# A nanobody against a glycosyltransferase family 2 protein

The target, a glycosyltransferase family 2 protein from Enterobacteriaceae: MNCKSLFITVSYNNIKATICYIHSWLELNDSETNILIVVDNSTEEDSLLKSMLEKYNHIHYVRQRSNKGYMSGCNFGLVYAKNILNVKPETIIYTNNDITFETSDLISQVVNIFKNDPEIAVVAPAVWDVNEKKELNPFMLNRPALKHFIIMKAIYSNFITAKIVDWISKHRPRKKKIIPVKGCELYAPHGSIFMLKGDWFYDDLPDDAYFLYGEEISIAERCLKMGKKVKMFPNIIIHHHSHSTTGASLSYFTYKAKKKAISYLLKQYEWK

The starting nanobody, numbered sequentially along its chain: EVQLVESGGGLVQAGGSLRLSCVASGITVETALMAWYRQPPGNERDWVATIYQGHIFYADSVKGRFTVSRDNAKNTLYLQMNSLEPEDTATYYCWDVDNNIWGQGTLVTVSS

Predicted complex (target, then binder):
């Protein structure tokens, strides 16, 4: 079964965000001829979400029994679409469940971008965080130098140091981000939404060795290895509805996950 | 403490209508994730409808016949049931999903 787009989102103990996401997705132009997979990796099966989705032919509830991270959940959904639904899409779109779609013809625009420029493997939209009141894309405009990872490894060698640096970064004055013009190349897209060219990712899944952190860099490095580009299209608009993190300190769980990701990234790729 | 009280059930002929009410206390119906379920005699509870922040979802078996609404001033969730069929015979429950609190249910019997 061919479709223009395959959307995959992961729901972890947050059915309210997923409900809003599904409603927004259903209002996209042509959504009824495209496919959404909702991967439930919650602690316990979400029977309400399962019941709600049974009526749709083009929205599929899939249970992943444990939370193995965002990329693992999205890859689980892609494998389901490939092997059970026999779907081969022109674009694969990985999303957090806490976004909403503000550009109604998003699907046709993304498909046309990939058709018109074979060098593009990833499309980066504008992603406006409603609560933090900031643009999230690009995640990184330029590839980081080796010293960036060495410094991060040093910071994350100690929980207290990482906690202090995390607090400082959250409380220092922010500079207004300059949004790249339409068609501008960037290094890493923000992980709230990955709009991937189907041909490049369908049979060679994104790296899911990360529980948290590192997925943006992994996608960027994949594009570099293939000789393909990530390009910004800010006329495509996504809203991100983050949880309030005001006053929240770095948890030990998050610290351990990020420490592991930094070590993995240093092993996996060559930095200069 | 969260409490949900359903009412409005009764005996009705096929093709008839009933309006069920779920009066809530301890939560705000306007912002809560709430659902209607029904339990036919001798069967498990079946999902009927869900409401959250103006987003409403219906089971296929009731779509077009049942309508969820609410009165925020009365903190009450409604289920308007039209074109009732004998297969709609069940005890109907409202559910506060976040707190996992169910009402006691109201019996609807649809005679042929």
């Amino acid at each position: 079964m061919n479709c223009k787009s395959l959307f995959i989102t992961v729901s972890y103990n947050n059915i309210k965000a997923t409900i809003c996401y599904i409603h927004s997705w259903l209002e996209l132009n042509d959504s009824e001829t495209n496919i959404l997979i909702v991967v439930d990796n919650s602690t316990e099966e979400d029977s309400l979400l399962k019941s709600m989705l049974e009526k749709y032919n083009h929205i599929h509830y899939v249970r992943q029994r444990s939370n193995k991270g965002y990329m693992s959940g999205c890859n689980f959904g892609l494998v389901y679409a490939k092997n059970i639904l026999n779907v081969k899409p022109e674009t694969i779109i990985y999303t957090n469940n806490d976004i909403t779609f503000e550009t109604s013809d998003l699907i046709s625009q993304v498909v046309n971008i990939f058709k018109n420029d074979p060098e593009i493997a990833v499309v980066a939209p504008a992603v406006w965080d409603v609560n933090e009141k900031k643009e999230l894309n690009p995640f990184m405009l330029n590839r980081p130098a080796l010293k960036h990872f060495i410094i991060m490894k040093a910071i994350y060698s100690n929980f207290i140091t990482a906690k202090i640096v995390d607090w400082i970064s959250k409380h220092r004055p922010r500079k207004k981000k300059i949004i790249p013009v339409k068609g501008c190349e960037l290094y890493a897209p923000h992980g709230s939404i990955f709009m991937l060219k189907g041909d490049w990712f369908y049979d060679d899944l994104p790296d899911d060795a990360y529980f948290l952190y590192g997925e943006e860099i992994s996608i960027a490095e994949r594009c570099l290895k293939m000789g393909k580009k990530v390009k910004m299209f800010p006329n495509i608009i996504i809203h991100h509805h983050s949880h309030s993190t005001t006053g929240a300190s770095l948890s030990y769980f998050t610290y351990k996950a990020k420490k592991k990701a930094i070590s993995y990234l240093l092993k996996q790729y060559e930095w200069k | 403490e969260v409490q949900l009280v359903e009412s409005g059930g009764g005996l009705v002929q096929a093709g008839g209508s009933l309006r069920l009410s779920c009066v809530a206390s301890g939560i705000t119906v306007e912002t809560a994730l709430m659902a209607w379920y029904r339990q036919p005699p001798g069967n498990e509870r079946d999902w009927v409808a869900t409401i959250y922040q103006g987003h409403i979802f219906y089971a296929d078996s009731v779509k077009g016949r049942f309508t969820v609404s609410r009165d925020n001033a009365k903190n009450t969730l409604y289920l308007q049931m039209n074109s009732l069929e004998p297969e709609d015979t069940a005890t109907y429950y409202c559910w506060d999903v976040d707190n996992n609190i169910w009402g006691q249910g109201t019996l609807v019997t649809v005679s042929s």

The site is largely helical. One stretch of the target presents Lys16, Ile19, Cys20, Ile22, His23 and Leu26, and another presents Leu48, Ser51, Met52 and Lys55, followed by Tyr56 in a loop. The binder meets the first mostly with CDR1 and CDR2, and the second largely with framework and CDR3. Nothing here is measured: structures and binding effects alike are computed predictions.

Each variant is compared with its parent, the best design up to that point.

## The CDR2 tyrosines

In the Y52F/Y58F variant, predicted recognition of the target is about equal to the parent's, and the parent stays. Binder Phe52 lies against target Lys16, Ile19 and Cys20 just as the tyrosine does, so the hydroxyl looks dispensable. At binder position 58, the backbone hydrogen bond to target Lys55 disappears and nothing steady replaces it.

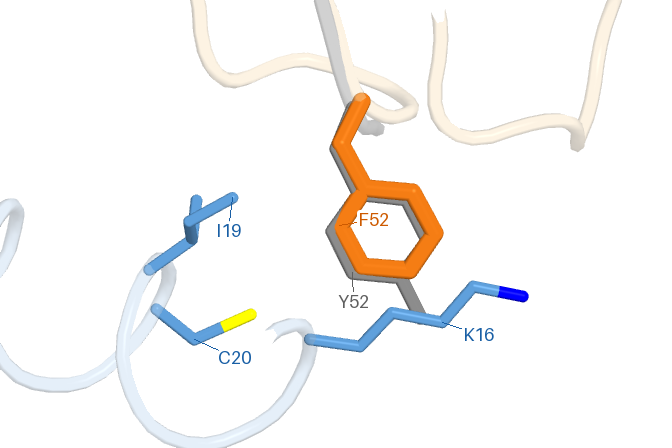
Y52F beside target Lys16, Ile19 and Cys20, with the old side chain gray, the new one orange and target residues blue. Each close-up shows one of several predicted models, with close polar atoms joined by dashes; the discussion ignores those that don't recur across predictions.

## Position 50 and the surrounding hydrophobic surface

T50Q/F57Y lowers predicted affinity sharply. In the parent's CDR2, Thr50 rests on target Met52, and Phe57 covers target Ile19, Ile22 and Met52. The variant has no reliable docked arrangement, so its contacts are unknown. Both swaps push polar groups toward a greasy surface, where shedding water may go unrewarded.

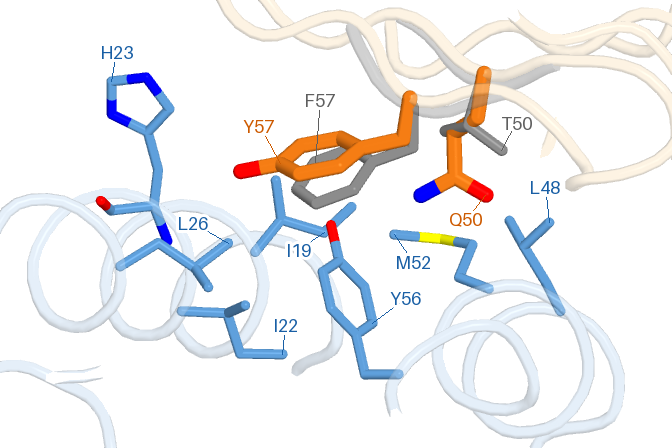
T50Q/F57Y laid onto the parent's pose, near target Ile19, Ile22, Leu48 and Met52.

The T50P/V97I variant should bind much less tightly than the parent. The model cannot place it with confidence, leaving in doubt both the Thr50 contact with target Met52 and that of CDR3 Val97 with target Leu48. Proline removes a backbone NH and could distort the CDR2 strand, while isoleucine may crowd the leucine.

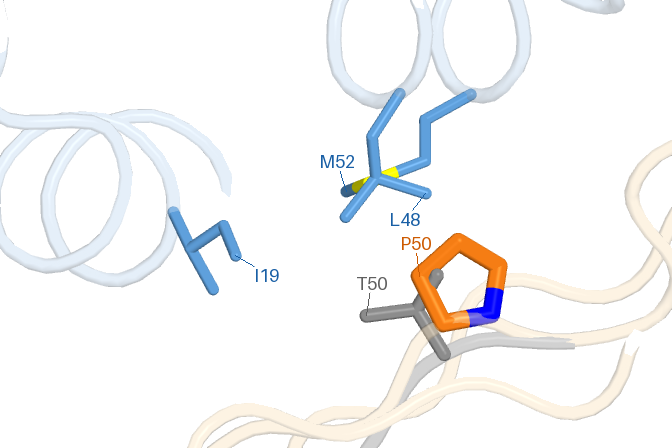
T50P superimposed on the parent's pose, with target Ile19, Leu48 and Met52.

With T50I/H55Q, the binder is expected to engage the target far less readily. The parent's His55, in CDR2, touches target Ile19, Cys20 and His23 and hydrogen-bonds to that histidine; the variant finds no convincing fit. Glutamine can hydrogen-bond but lacks a flat ring. Isoleucine should suit target Met52 chemically, so any trouble at binder position 50 may be one of size or the missing hydroxyl.

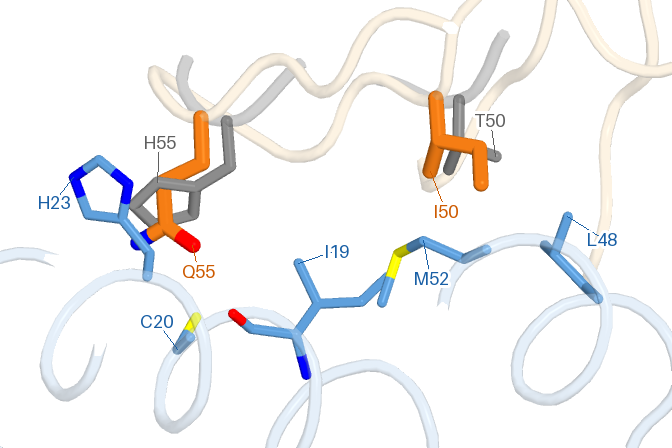
T50I/H55Q with target Ile19, Cys20, His23, Leu48 and Met52.

In the L33F/Y52D variant, computed recognition is much poorer than in the parent. CDR1 Leu33 and CDR2 Tyr52 normally share target Lys16 and Ile19, and here no dependable complex emerges. Aspartate might seem a partner for the lysine, but it gives up the ring and puts charge beside the isoleucine. Phenylalanine may also be too broad for the Leu33 space.

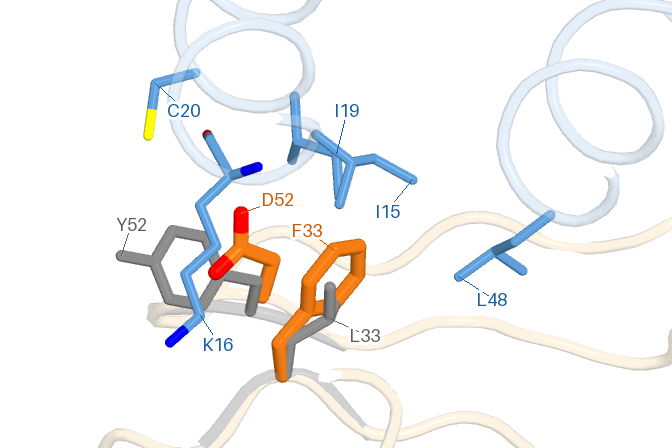
L33F/Y52D laid onto the parent's pose, facing target Lys16, Ile19, Cys20 and Leu48.

T50M/W95L brings a steep fall in predicted affinity, and the docking becomes uncertain. Both new side chains are hydrophobic, but shape probably matters too. Methionine is much longer than the threonine facing target Met52, and leucine offers less surface than CDR3 Trp95 does against target Leu48.

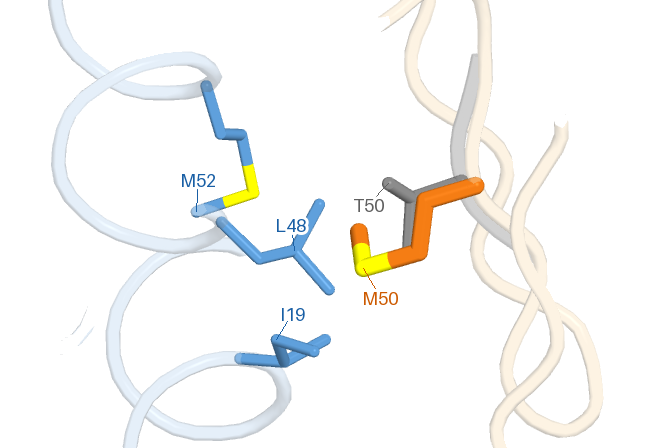
T50M beside target Ile19, Leu48 and Met52.

The T50W/Y58D variant is expected to bind far more weakly than the parent, and it has no trustworthy placement. An indole may simply not fit where threonine meets target Met52. Binder Tyr58 bonds to target Lys55 through backbone, so an acidic side chain there is no guarantee of a salt bridge.

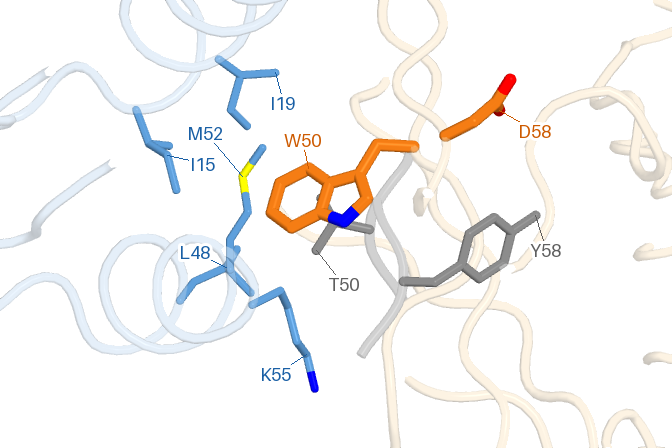
T50W/Y58D with target Ile19, Leu48, Met52 and Lys55.

Carrying T50W/Y52W, the binder is modelled as engaging much less readily. Two indoles must now fit where the parent meets target Met52 and the Lys16, Ile19 and Cys20 patch, and no clear binding mode results. All these swaps at binder position 50 accompany large losses, which suggests a need for threonine, although none is tested alone.

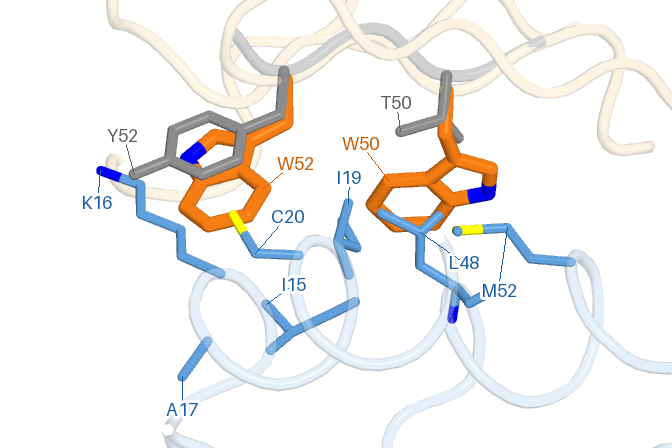
T50W/Y52W superimposed on the parent's pose, near target Lys16, Ile19, Cys20 and Met52.

## The rings facing Cys20 and His23

In the Y52W/H55Y variant, predicted recognition is improved, and this becomes the parent. Binder Trp52 keeps target Lys16 and Cys20 but lets go of Ile19. Binder Tyr55 still covers target Ile19, Cys20 and His23, without the hydrogen bond. Elsewhere, framework Tyr37 gains target Ser51 and binder Phe57 reaches target Leu26.

Broader rings may seat the binder better, though neither swap can be credited alone. Since Trp52 is accommodated here, Trp50 looks the likelier problem in the preceding variant.

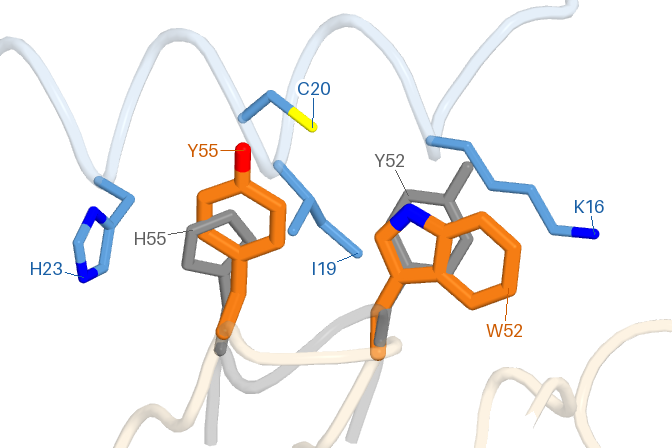
Y52W/H55Y against target Lys16, Ile19, Cys20 and His23.

## Positions 33 and 57 and the CDR3 edge

L33V/F57R cuts predicted affinity heavily. In the new parent, Leu33 spans target Lys16, Ile19 and Leu48, while Phe57 sits among target Ile19, Ile22, His23, Leu26 and Met52. The variant cannot be positioned reliably. Valine may fall short of its partners, and arginine would bring charge into a mostly nonpolar hollow.

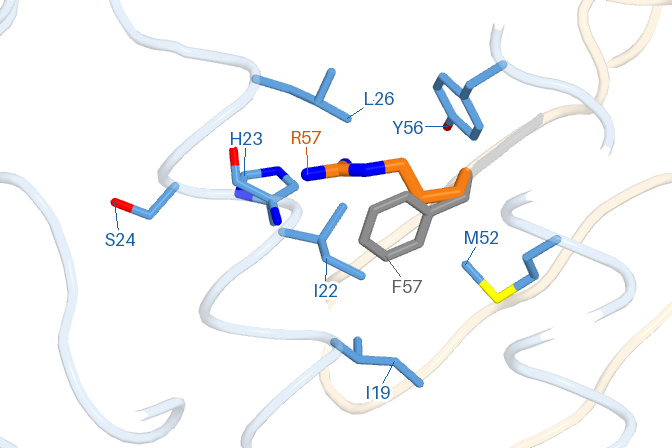
F57R laid onto the parent's pose, among target Ile19, Ile22, His23, Leu26 and Met52.

The L33K/V97D variant should bind much less tightly than the parent. Both replaced residues touch target Leu48, and with them charged the model settles on no credible complex. The cost of burying charge is a plausible cause, and binder Lys33 could also repel target Lys16.

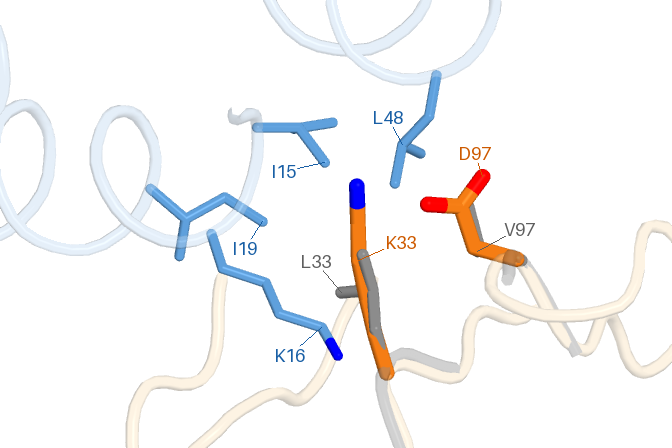
L33K/V97D superimposed on the parent's pose, near target Lys16, Ile19 and Leu48.

With F57W/V97A, the binder is predicted to engage far less readily, and its orientation is unresolved. Tryptophan may overfill the hollow around target Ile22 and Met52, while alanine probably withdraws much of the valine's contact with target Leu48.

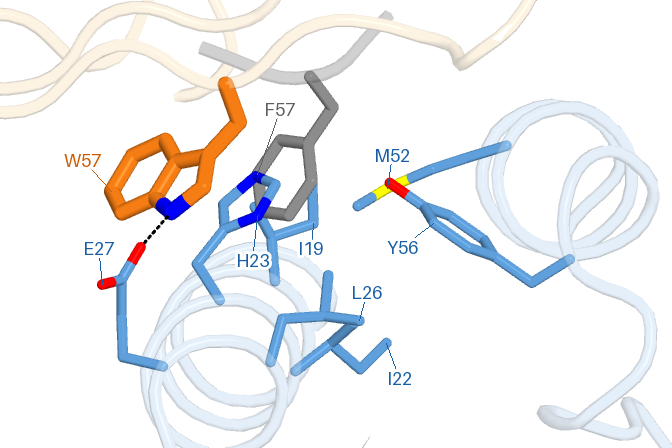
F57W among target Ile19, Ile22, His23, Leu26 and Met52.

In the Y55L/F57T variant, computed recognition is far poorer than in the parent, with no well-defined interface. Leucine removes the ring lying against target Cys20 and His23. Threonine, short and partly polar, may leave target Ile22 and Met52 poorly covered.

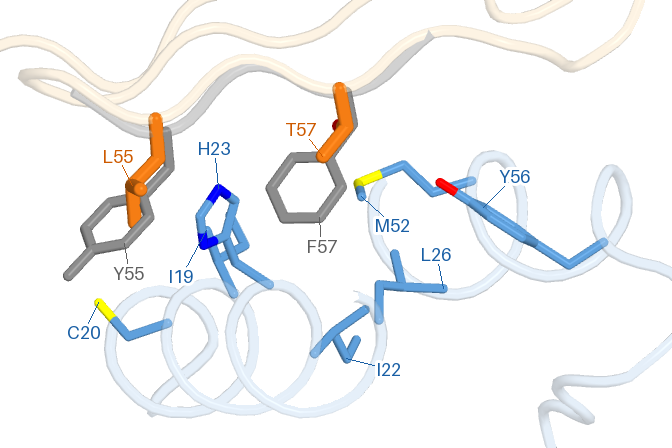
Y55L/F57T laid onto the parent's pose, with target Ile19, Cys20, Ile22, His23 and Met52.

F57L/N100D raises predicted affinity greatly, and both swaps are kept. Binder Leu57 retains target Ile19, Ile22, His23 and Met52 but gives up Leu26. The backbone of binder Tyr58 gains a hydrogen bond to target Tyr56, while binder Tyr55 loses target Ile19. CDR3 position 100 makes no lasting target contact as either asparagine or aspartate.

A compact, fully nonpolar leucine may let CDR2 settle more comfortably. Still, the contacts hardly explain so large a gain, and an indirect contribution from Asp100 cannot be excluded.

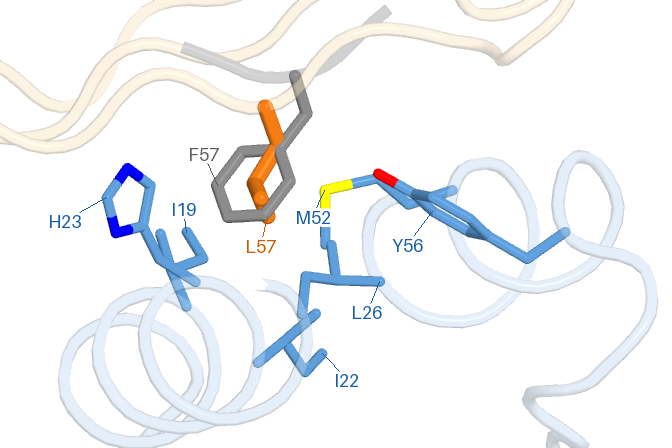
F57L with target Ile19, Ile22, His23, Leu26, Met52 and Tyr56.

## What the target asks of a binder

The best design overall carries Y52W/H55Y/F57L/N100D, and is predicted to bind far better than the start, with a confidently modelled interface.

Its sequence: EVQLVESGGGLVQAGGSLRLSCVASGITVETALMAWYRQPPGNERDWVATIWQGYILYADSVKGRFTVSRDNAKNTLYLQMNSLEPEDTATYYCWDVDNDIWGQGTLVTVSS

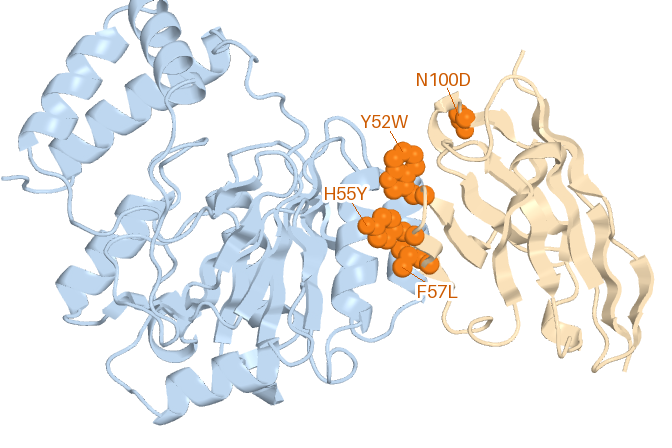
The whole final complex, target pale blue and binder pale orange, with side chains that differ from the start as orange spheres.

The predictions favor closely fitted hydrophobic side chains at the center. Binder Leu33 bridges target Lys16, Ile19 and Leu48, small Thr50 meets target Met52, and Leu57 fills the hollow by target Ile22. Binder Trp95 and Val97 join Tyr37 around target Leu48. Aromatic rings suit binder positions 52 and 55: in the final model, Trp52 lies on target Lys16 and Ile19, and Tyr55 on target Cys20 and His23.

Polar interactions belong at the rim. Binder Asp98 and Asp46 form salt bridges with target Lys16 and Lys55 respectively, binder Tyr37 hydrogen-bonds to target Ser51, and the Tyr58 backbone bonds to target Tyr56. Framework Trp47 covers the target surface from Ser51 to Tyr56.

The predictions argue against replacing binder Thr50, placing charge at binder positions 33, 52, 57 or 97, making position 57 polar or bulkier than phenylalanine, and trimming the side chains around target Leu48. Because every swap comes paired with another, these remain inferences about individual positions.